The target is a homing endonuclease LAGLIDADG domain-containing protein, or one domain of it: MDDFKLGFLLGLLVGEGHFGGDGRQPQITLRMHARHRRLFEWLTQNVPGSRLYGPYTHGGRNYYQWMLRGESLRKILPLLDALPIAEISPVTYARYEKMKADYGLSSERKTKKPENISKETPKTHSAPPAEDDNPAPNRPNLR

The starting design is a 63-residue minibinder: PPPPRYRVQKFPDDDDPGRYGMLIPEEDDPDVQVYHPDQLPPGYVYVQDPNDPNAYYVVAIAQ

This is the structural model for those sequences.
Amino acid sequence: MDDFKLGFLLGLLVGEGHFGGDGRQPQITLRMHARHRRLFEWLTQNVPGSRLYGPYTHGGRNYYQWMLRGESLRKILPLLDALPIAEISPVTYARYEKMKADYGLSSERKTKKPENISKETPKTHSAPPAEDDNPAPNRPNLR
Amino acid sequence: PPPPRYRVQKFPDDDDPGRYGMLIPEEDDPDVQVYHPDQLPPGYVYVQDPNDPNAYYVVAIAQ
């Protein structure tokens, strides 16, 4: 992936990106109005292994969802790690790092571990089966 | 062949954790449909896996 494509993707992720997962693997997604179909077509052609889903219509919203996961997501992590995300958007950086921590991808917090830290076990918001897990709202929520 | 198994997409730092609750296939298979739980095909429902509270199946309602 060349520098323009990577920078363009980062800009979209800062504005519209979501960093999360399904409880077993991380996922990076973009949801935007279906009028941006050509943008999403470009993304699927230029970000290997990414997928485009939709269009969907929910709650008065009409949108596509673009998603990156699995091996393709793992391949882009080193490229994203090399970007100055924290300088550009501390919020995006925190979300990105949390996704990595939640799914065990933060094995090198800074090329080297701090000397004698107790490694915080990543506390995944998707790991513990809470009593109000999906069964409590019988169906997954989408807002 | 067994039906595809789905998981709910989650975004832990979102102010509404269920906001992106799409049903995403566990397997990365381009031929398996991704569903929004409010827009399942007519006559279909989702059913939780009894052995995994985060996993679901999309199944036809028996006549």

The site spans several target strands and nearby loops, mixing aromatic residues (Tyr53, Tyr56, His58) with glutamines and arginines (Gln27, Gln65, Arg24, Arg31, Arg51). The binder meets it with its first two strands and several loops. All structures and binding effects described here are predicted by computer, and none is measured in the laboratory. Each candidate is made from the working design, the best so far, and compared with it.

The first candidate changes binder Val8 to Tyr and Val45 to Thr, and the pair is predicted to be helpful. Neither new side chain, on strands 1 and 3 respectively, holds a steady target contact. The binder shifts, however, and its Gln9 trades hydrogen bonds with target Arg31 and Gln65 for bonding to the Gly21 backbone. This comparison cannot divide the credit, and both replacements enter the working design.

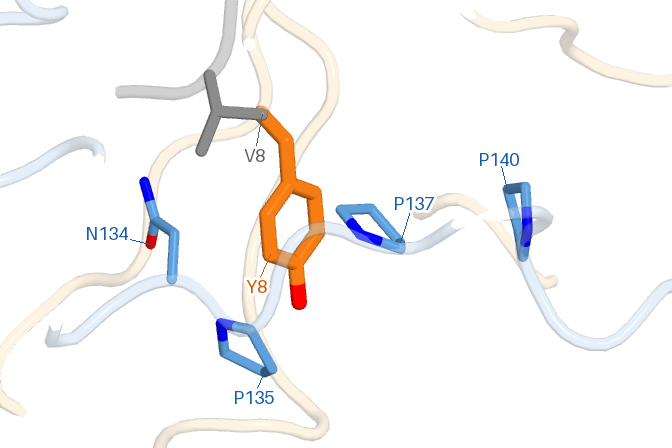
Binder Val8 to Tyr, with the old side chain gray, the new one orange, and target Asn134, Pro135, Pro137 and Pro140 blue. Dashes in these pictures mark polar contacts in a single prediction; a bond that most other predictions lack is treated as absent in the text.

Changing binder Tyr56 to Phe is predicted to be harmless, with no clear gain. Neither ring at this strand 4 position steadily touches the target, so the hydroxyl appears dispensable. The working design keeps Tyr.

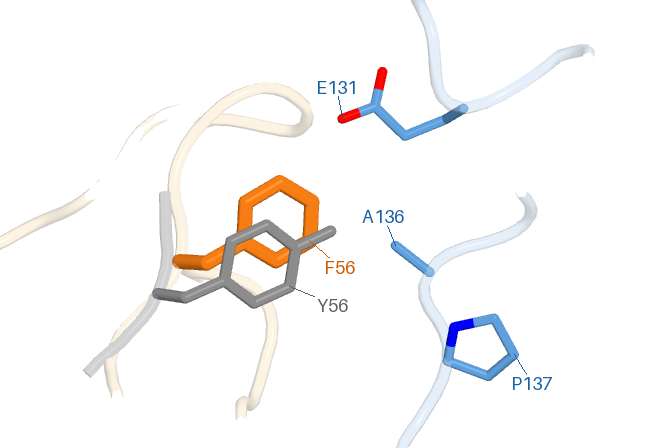
Binder Tyr56 to Phe, with target Glu131, Ala136 and Pro137.

At the same position, Tyr56 to Trp is predicted to be harmful. The larger ring reaches target Pro137, but binder Tyr20 loses its packing against target Gly59. Since Phe is tolerated, the added bulk may be what unsettles the fit.

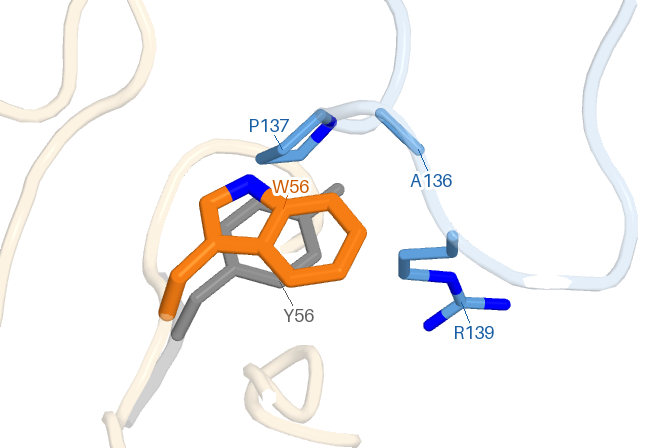
Binder Tyr56 to Trp, with target Ala136, Pro137 and Arg139.

The replacement of binder Tyr8 to Ser is predicted to be harmful. Although Tyr8 has no stable target contact, the Ser variant cannot be placed reliably on the target. The ring may help organize strand 1 within the binder.

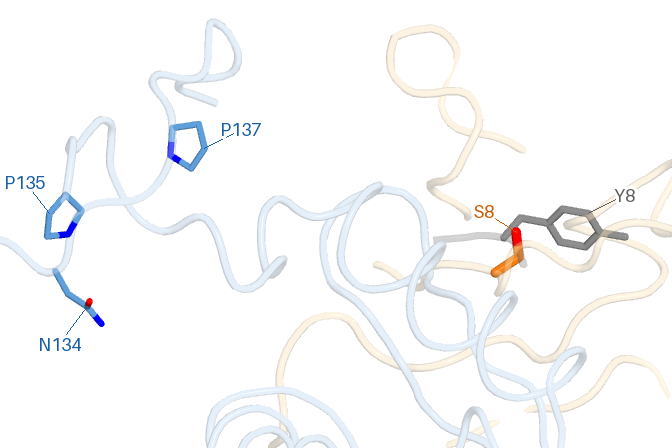
Binder Tyr8 to Ser, with target Asn134, Pro135 and Pro137.

Two binder loop replacements, Glu27 to Val and Gln39 to Glu, are together predicted to be harmful. Position 27 keeps its backbone hydrogen bond to target Arg69. Position 39 still bonds to the target Thr57 backbone, but its packing moves from His58 to Thr57. Binder Gln9 also lets go of target Gly21 and Asp22. Neither replacement can be singled out from this pairing.

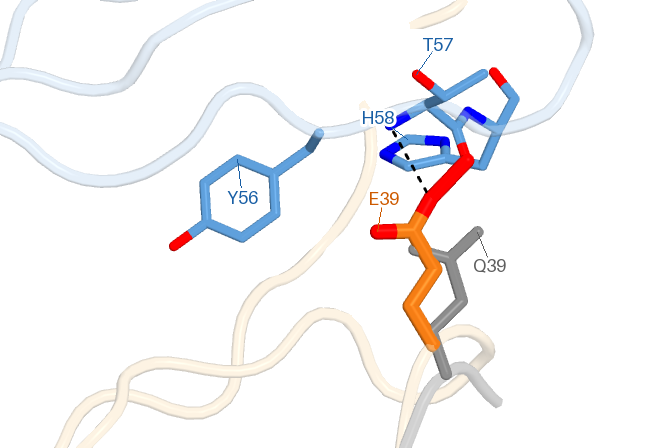
Binder Gln39 to Glu, with target Tyr56, Thr57 and His58.

For binder Asp13 to Tyr, the predicted effect is harmful. In the working design this loop aspartate forms a salt bridge with target Arg31, whereas the Tyr variant has no dependable binding position. Losing a negative charge beside an arginine is a plausible cause.

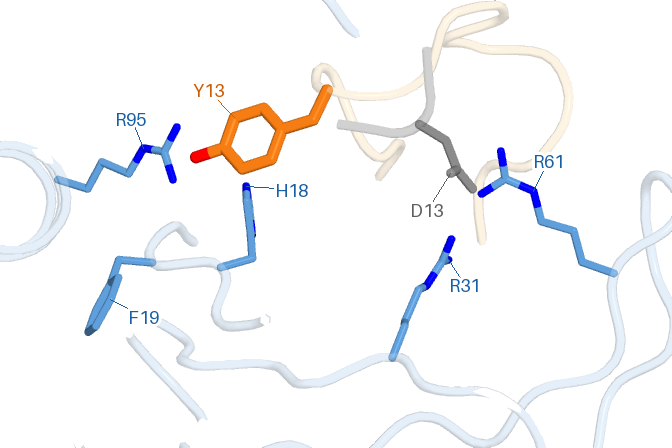
Binder Asp13 to Tyr, overlaid on the earlier design's pose, with target His18, Arg31, Arg61 and Arg95.

Returning binder Tyr8 to Val, while keeping Thr45, is predicted to be harmful. Val8 gains packing against target Leu142, but binder Gln9 leaves target Gly21 and Asp22 and returns to Arg31 and Gln65. This isolates a benefit of Tyr8, which seems to act indirectly, perhaps through how the strand presents Gln9.

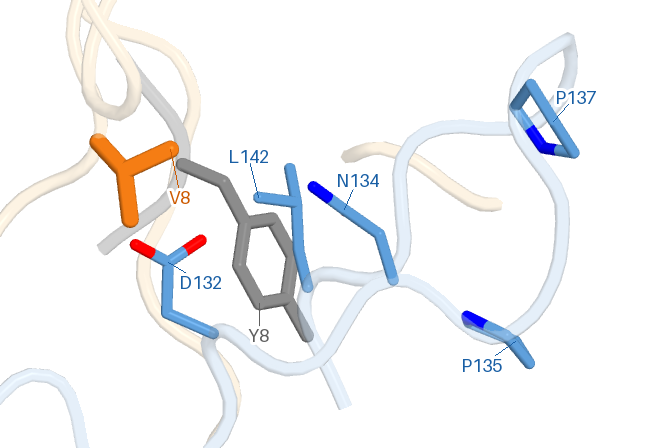
Binder Tyr8 to Val, with target Asn134, Pro137 and Leu142.

On its own, binder Glu27 to Val is predicted to be harmful. Here the backbone hydrogen bond to target Arg69 disappears, and binder Asp28 pairs with that arginine instead. Binder His36 also loses target Tyr56 and Tyr63. The backbone bond survives in the earlier double replacement, so lost negative charge near Arg69 may better explain both results.

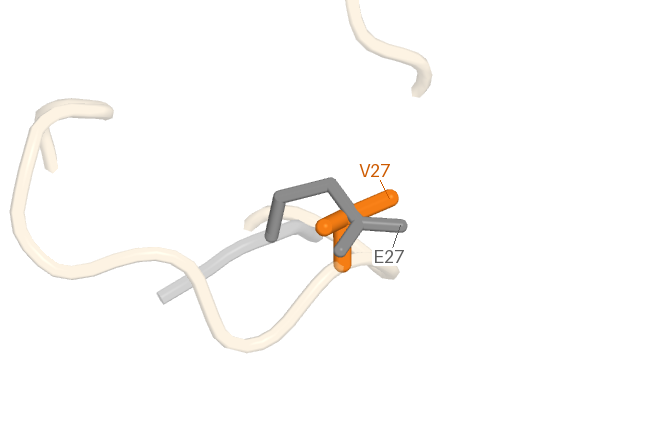
Binder Glu27 to Val, with no target residue near enough to be drawn.

Combining binder Lys10 to Arg with Pro12 to Ala is predicted to be harmful. In this loop, Lys10 has no lasting target contact, while Pro12 rests against target His18. The candidate's placement is uncertain, leaving no new contacts to interpret. Losing proline's rigidity could matter, but the two effects are not separated.

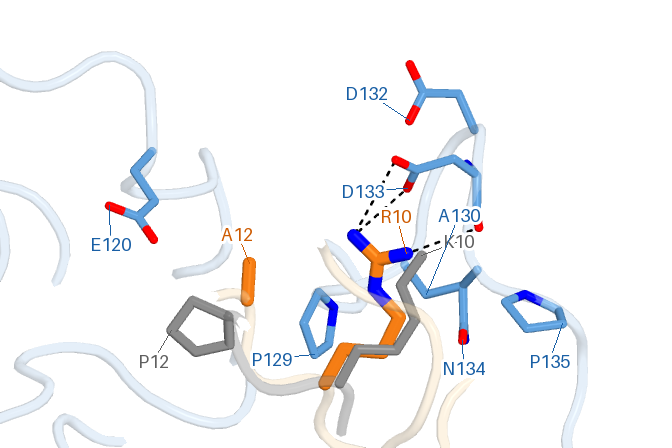
Binder Lys10 to Arg and Pro12 to Ala, with target Glu120, Asp132, Asp133 and Asn134.

In another binder loop, Val34 to Pro is predicted to be helpful. Both residues pack against target Tyr53 and hydrogen-bond through their backbone to target Tyr56, so the contacts do not explain the gain. Proline restricts backbone rotation and may hold the loop in a suitable shape. Pro34 joins the working design.

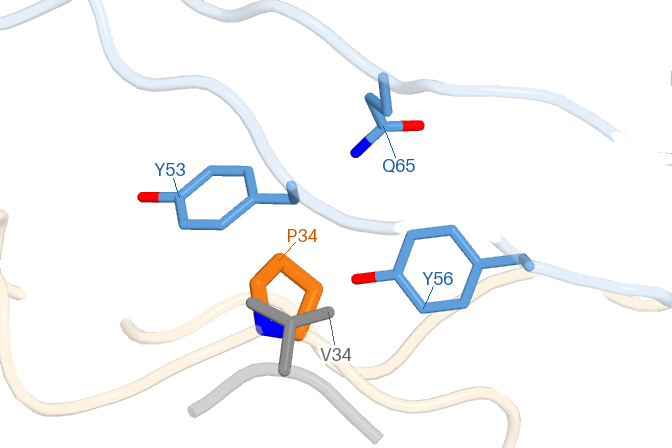
Binder Val34 to Pro, with target Tyr53, Tyr56 and Gln65.

Changing binder Asp28 to Trp is predicted to be severely harmful. The loop aspartate forms a salt bridge with target Arg51. Tryptophan spreads across target Arg51, Tyr53 and Arg69 but cannot supply that charge, and binder Gln9 and His36 lose hydrogen bonds as the complex shifts. Broader packing is apparently a poor exchange for these polar interactions.

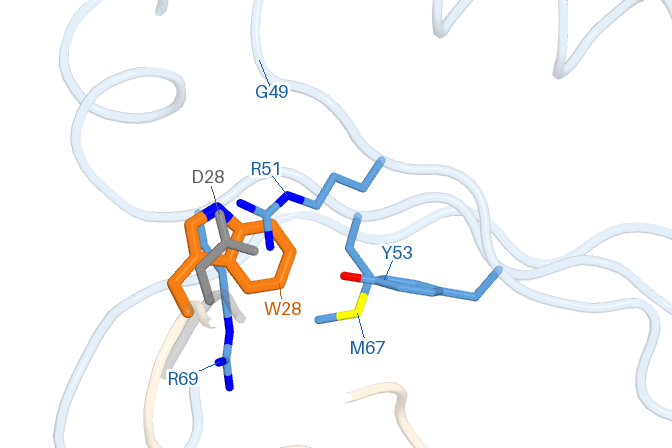
Binder Asp28 to Trp, with target Arg51, Tyr53, Met67 and Arg69.

On binder strand 2, Met22 to Trp is predicted to be harmful. Methionine lies against target Tyr56, and tryptophan additionally reaches Tyr63 and Gln65. Yet hydrogen bonds from binder Gln9 to target Gly21 and from binder Pro34 to target Tyr56 are lost. The rigid ring may displace neighbors that a flexible chain accommodates.

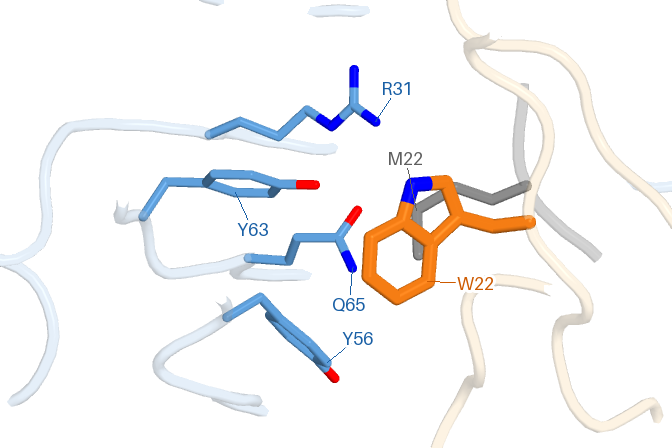
Binder Met22 to Trp, with target Arg31, Tyr56, Tyr63 and Gln65.

Binder Ile61 to Trp is predicted to be neutral. Neither side chain engages the target steadily from this loop, which probably explains why the bulk is tolerated. The working design retains Ile.

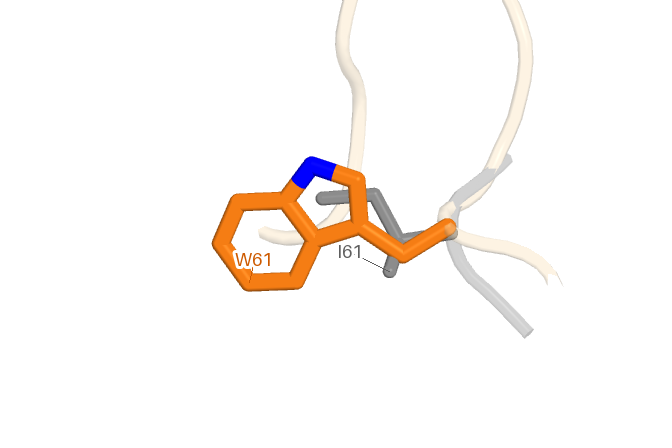
Binder Ile61 to Trp, with the old binder overlaid on the new pose and no target residue near enough to be drawn.

For binder Gln9 to Ser, the predicted effect is severely harmful. From strand 1, glutamine hydrogen-bonds to target Gln27 and the Gly21 backbone while lying against Asp22. With serine, no reliable complex emerges. Serine is also polar, but is probably too short to span these partners.

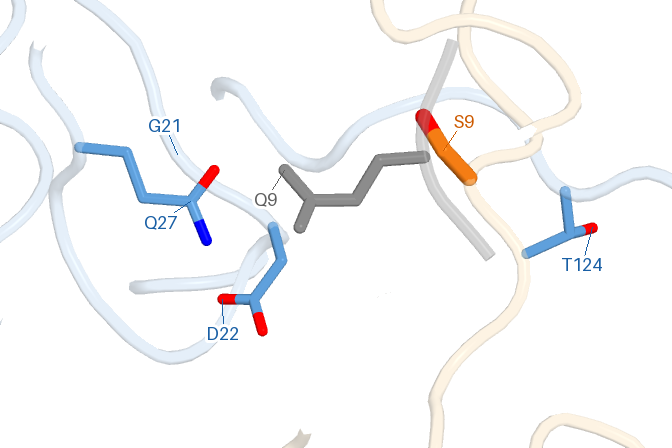
Binder Gln9 to Ser, with target Gly21, Asp22, Gln27 and Thr124.

The replacement of binder Pro37 to Met is predicted to be helpful. Neither loop residue has a persistent target contact. Elsewhere, binder Phe11 gains packing against target Gln65 and binder Asp13 against target Arg31, while binder Tyr20 and Asp38 stop packing against target His58. A freer loop may let the binder settle differently. Met37 is carried into the working design.

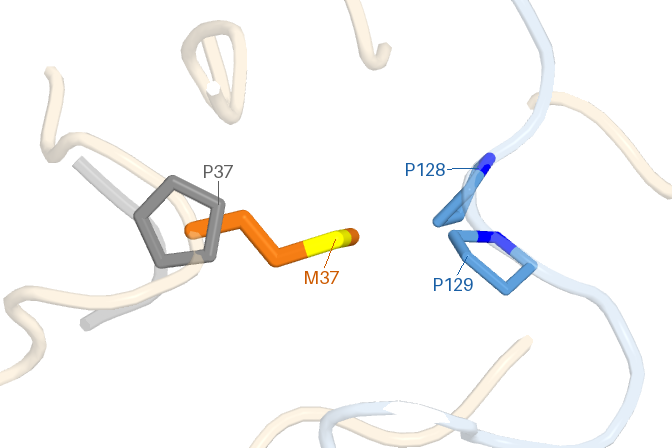
Binder Pro37 to Met, with target Pro128 and Pro129.

Together, binder Asp38 to Phe and Pro42 to Asn are predicted to be severely harmful. Position 38 gives up a hydrogen bond to target His58 and meets target Asn134 instead, while binder Arg19 loses target Gly59. Position 42 has no steady target contact either way. The lost bonds, altered loop geometry, or both could be responsible.

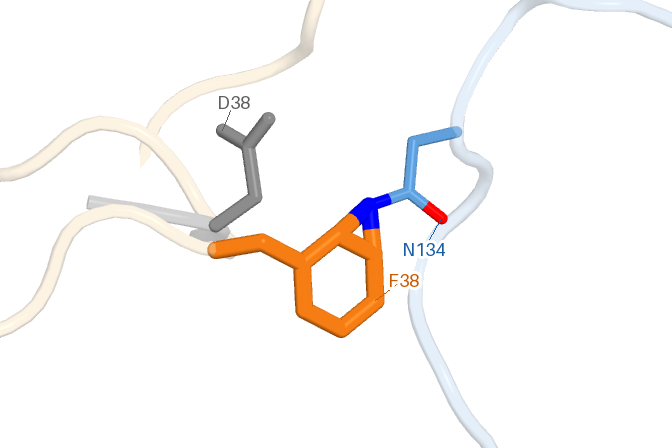
Binder Asp38 to Phe, with target Asn134 and the old binder overlaid on the new pose.

Changing binder Phe11 to Leu is predicted to be harmful. From its loop, the ring covers target Thr29, Arg31 and Gln65, whereas leucine reaches only Arg31. Binder Asp14 also loses its salt bridge to that arginine. Both side chains are hydrophobic, so the broad, flat shape seems to matter.

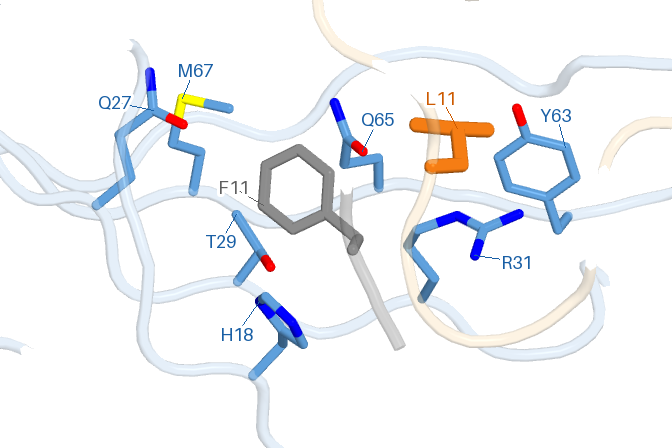
Binder Phe11 to Leu, with target Thr29, Arg31 and Gln65.

The best design carries Val8 to Tyr, Val34 to Pro, Pro37 to Met and Val45 to Thr. Its interface is modelled with confidence, and it is predicted to be far better than the start.

Its sequence is: PPPPRYRYQKFPDDDDPGRYGMLIPEEDDPDVQPYHMDQLPPGYTYVQDPNDPNAYYVVAIAQ

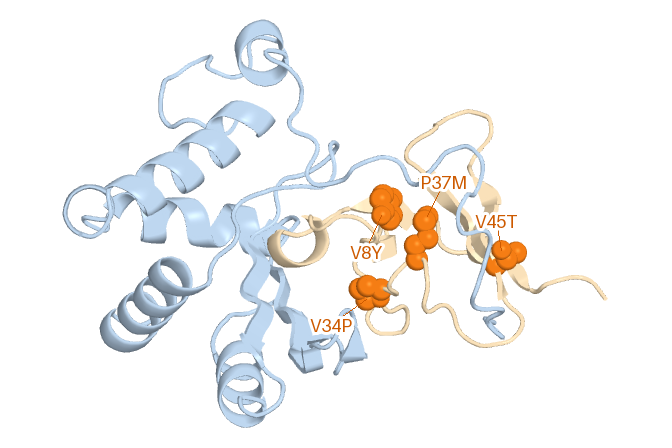
The whole final complex, with the target pale blue, the binder pale orange, and side chains that differ from the start as orange spheres.

Against this target, the predictions favor a long polar side chain at binder position 9, where Gln links target Gly21 and Gln27, and an aromatic ring at 11, over target Thr29, Arg31 and Gln65. They favor flexible Met22 against target Tyr56 and rigid Pro34 against target Tyr53. Acidic binder loops suit the target's arginines: in the best design Asp13, Asp14 and Asp28 pair with target Arg61, Arg31 and Arg51 respectively, and Glu is preferred to Val at 27. Binder His36, Asp38 and Gln39 provide polar contacts around target His58, although none is varied alone. Binder Tyr8 and Met37 are also favored, apparently for indirect effects on the fit.

The predictions argue against shortening binder Gln9, shrinking Tyr8 or Phe11, exchanging the acids at 13, 27 or 28 for hydrophobic residues, and placing Trp at 22 or 56. Extra packing at one position is not expected to improve binding when it costs the surrounding hydrogen bonds and salt bridges.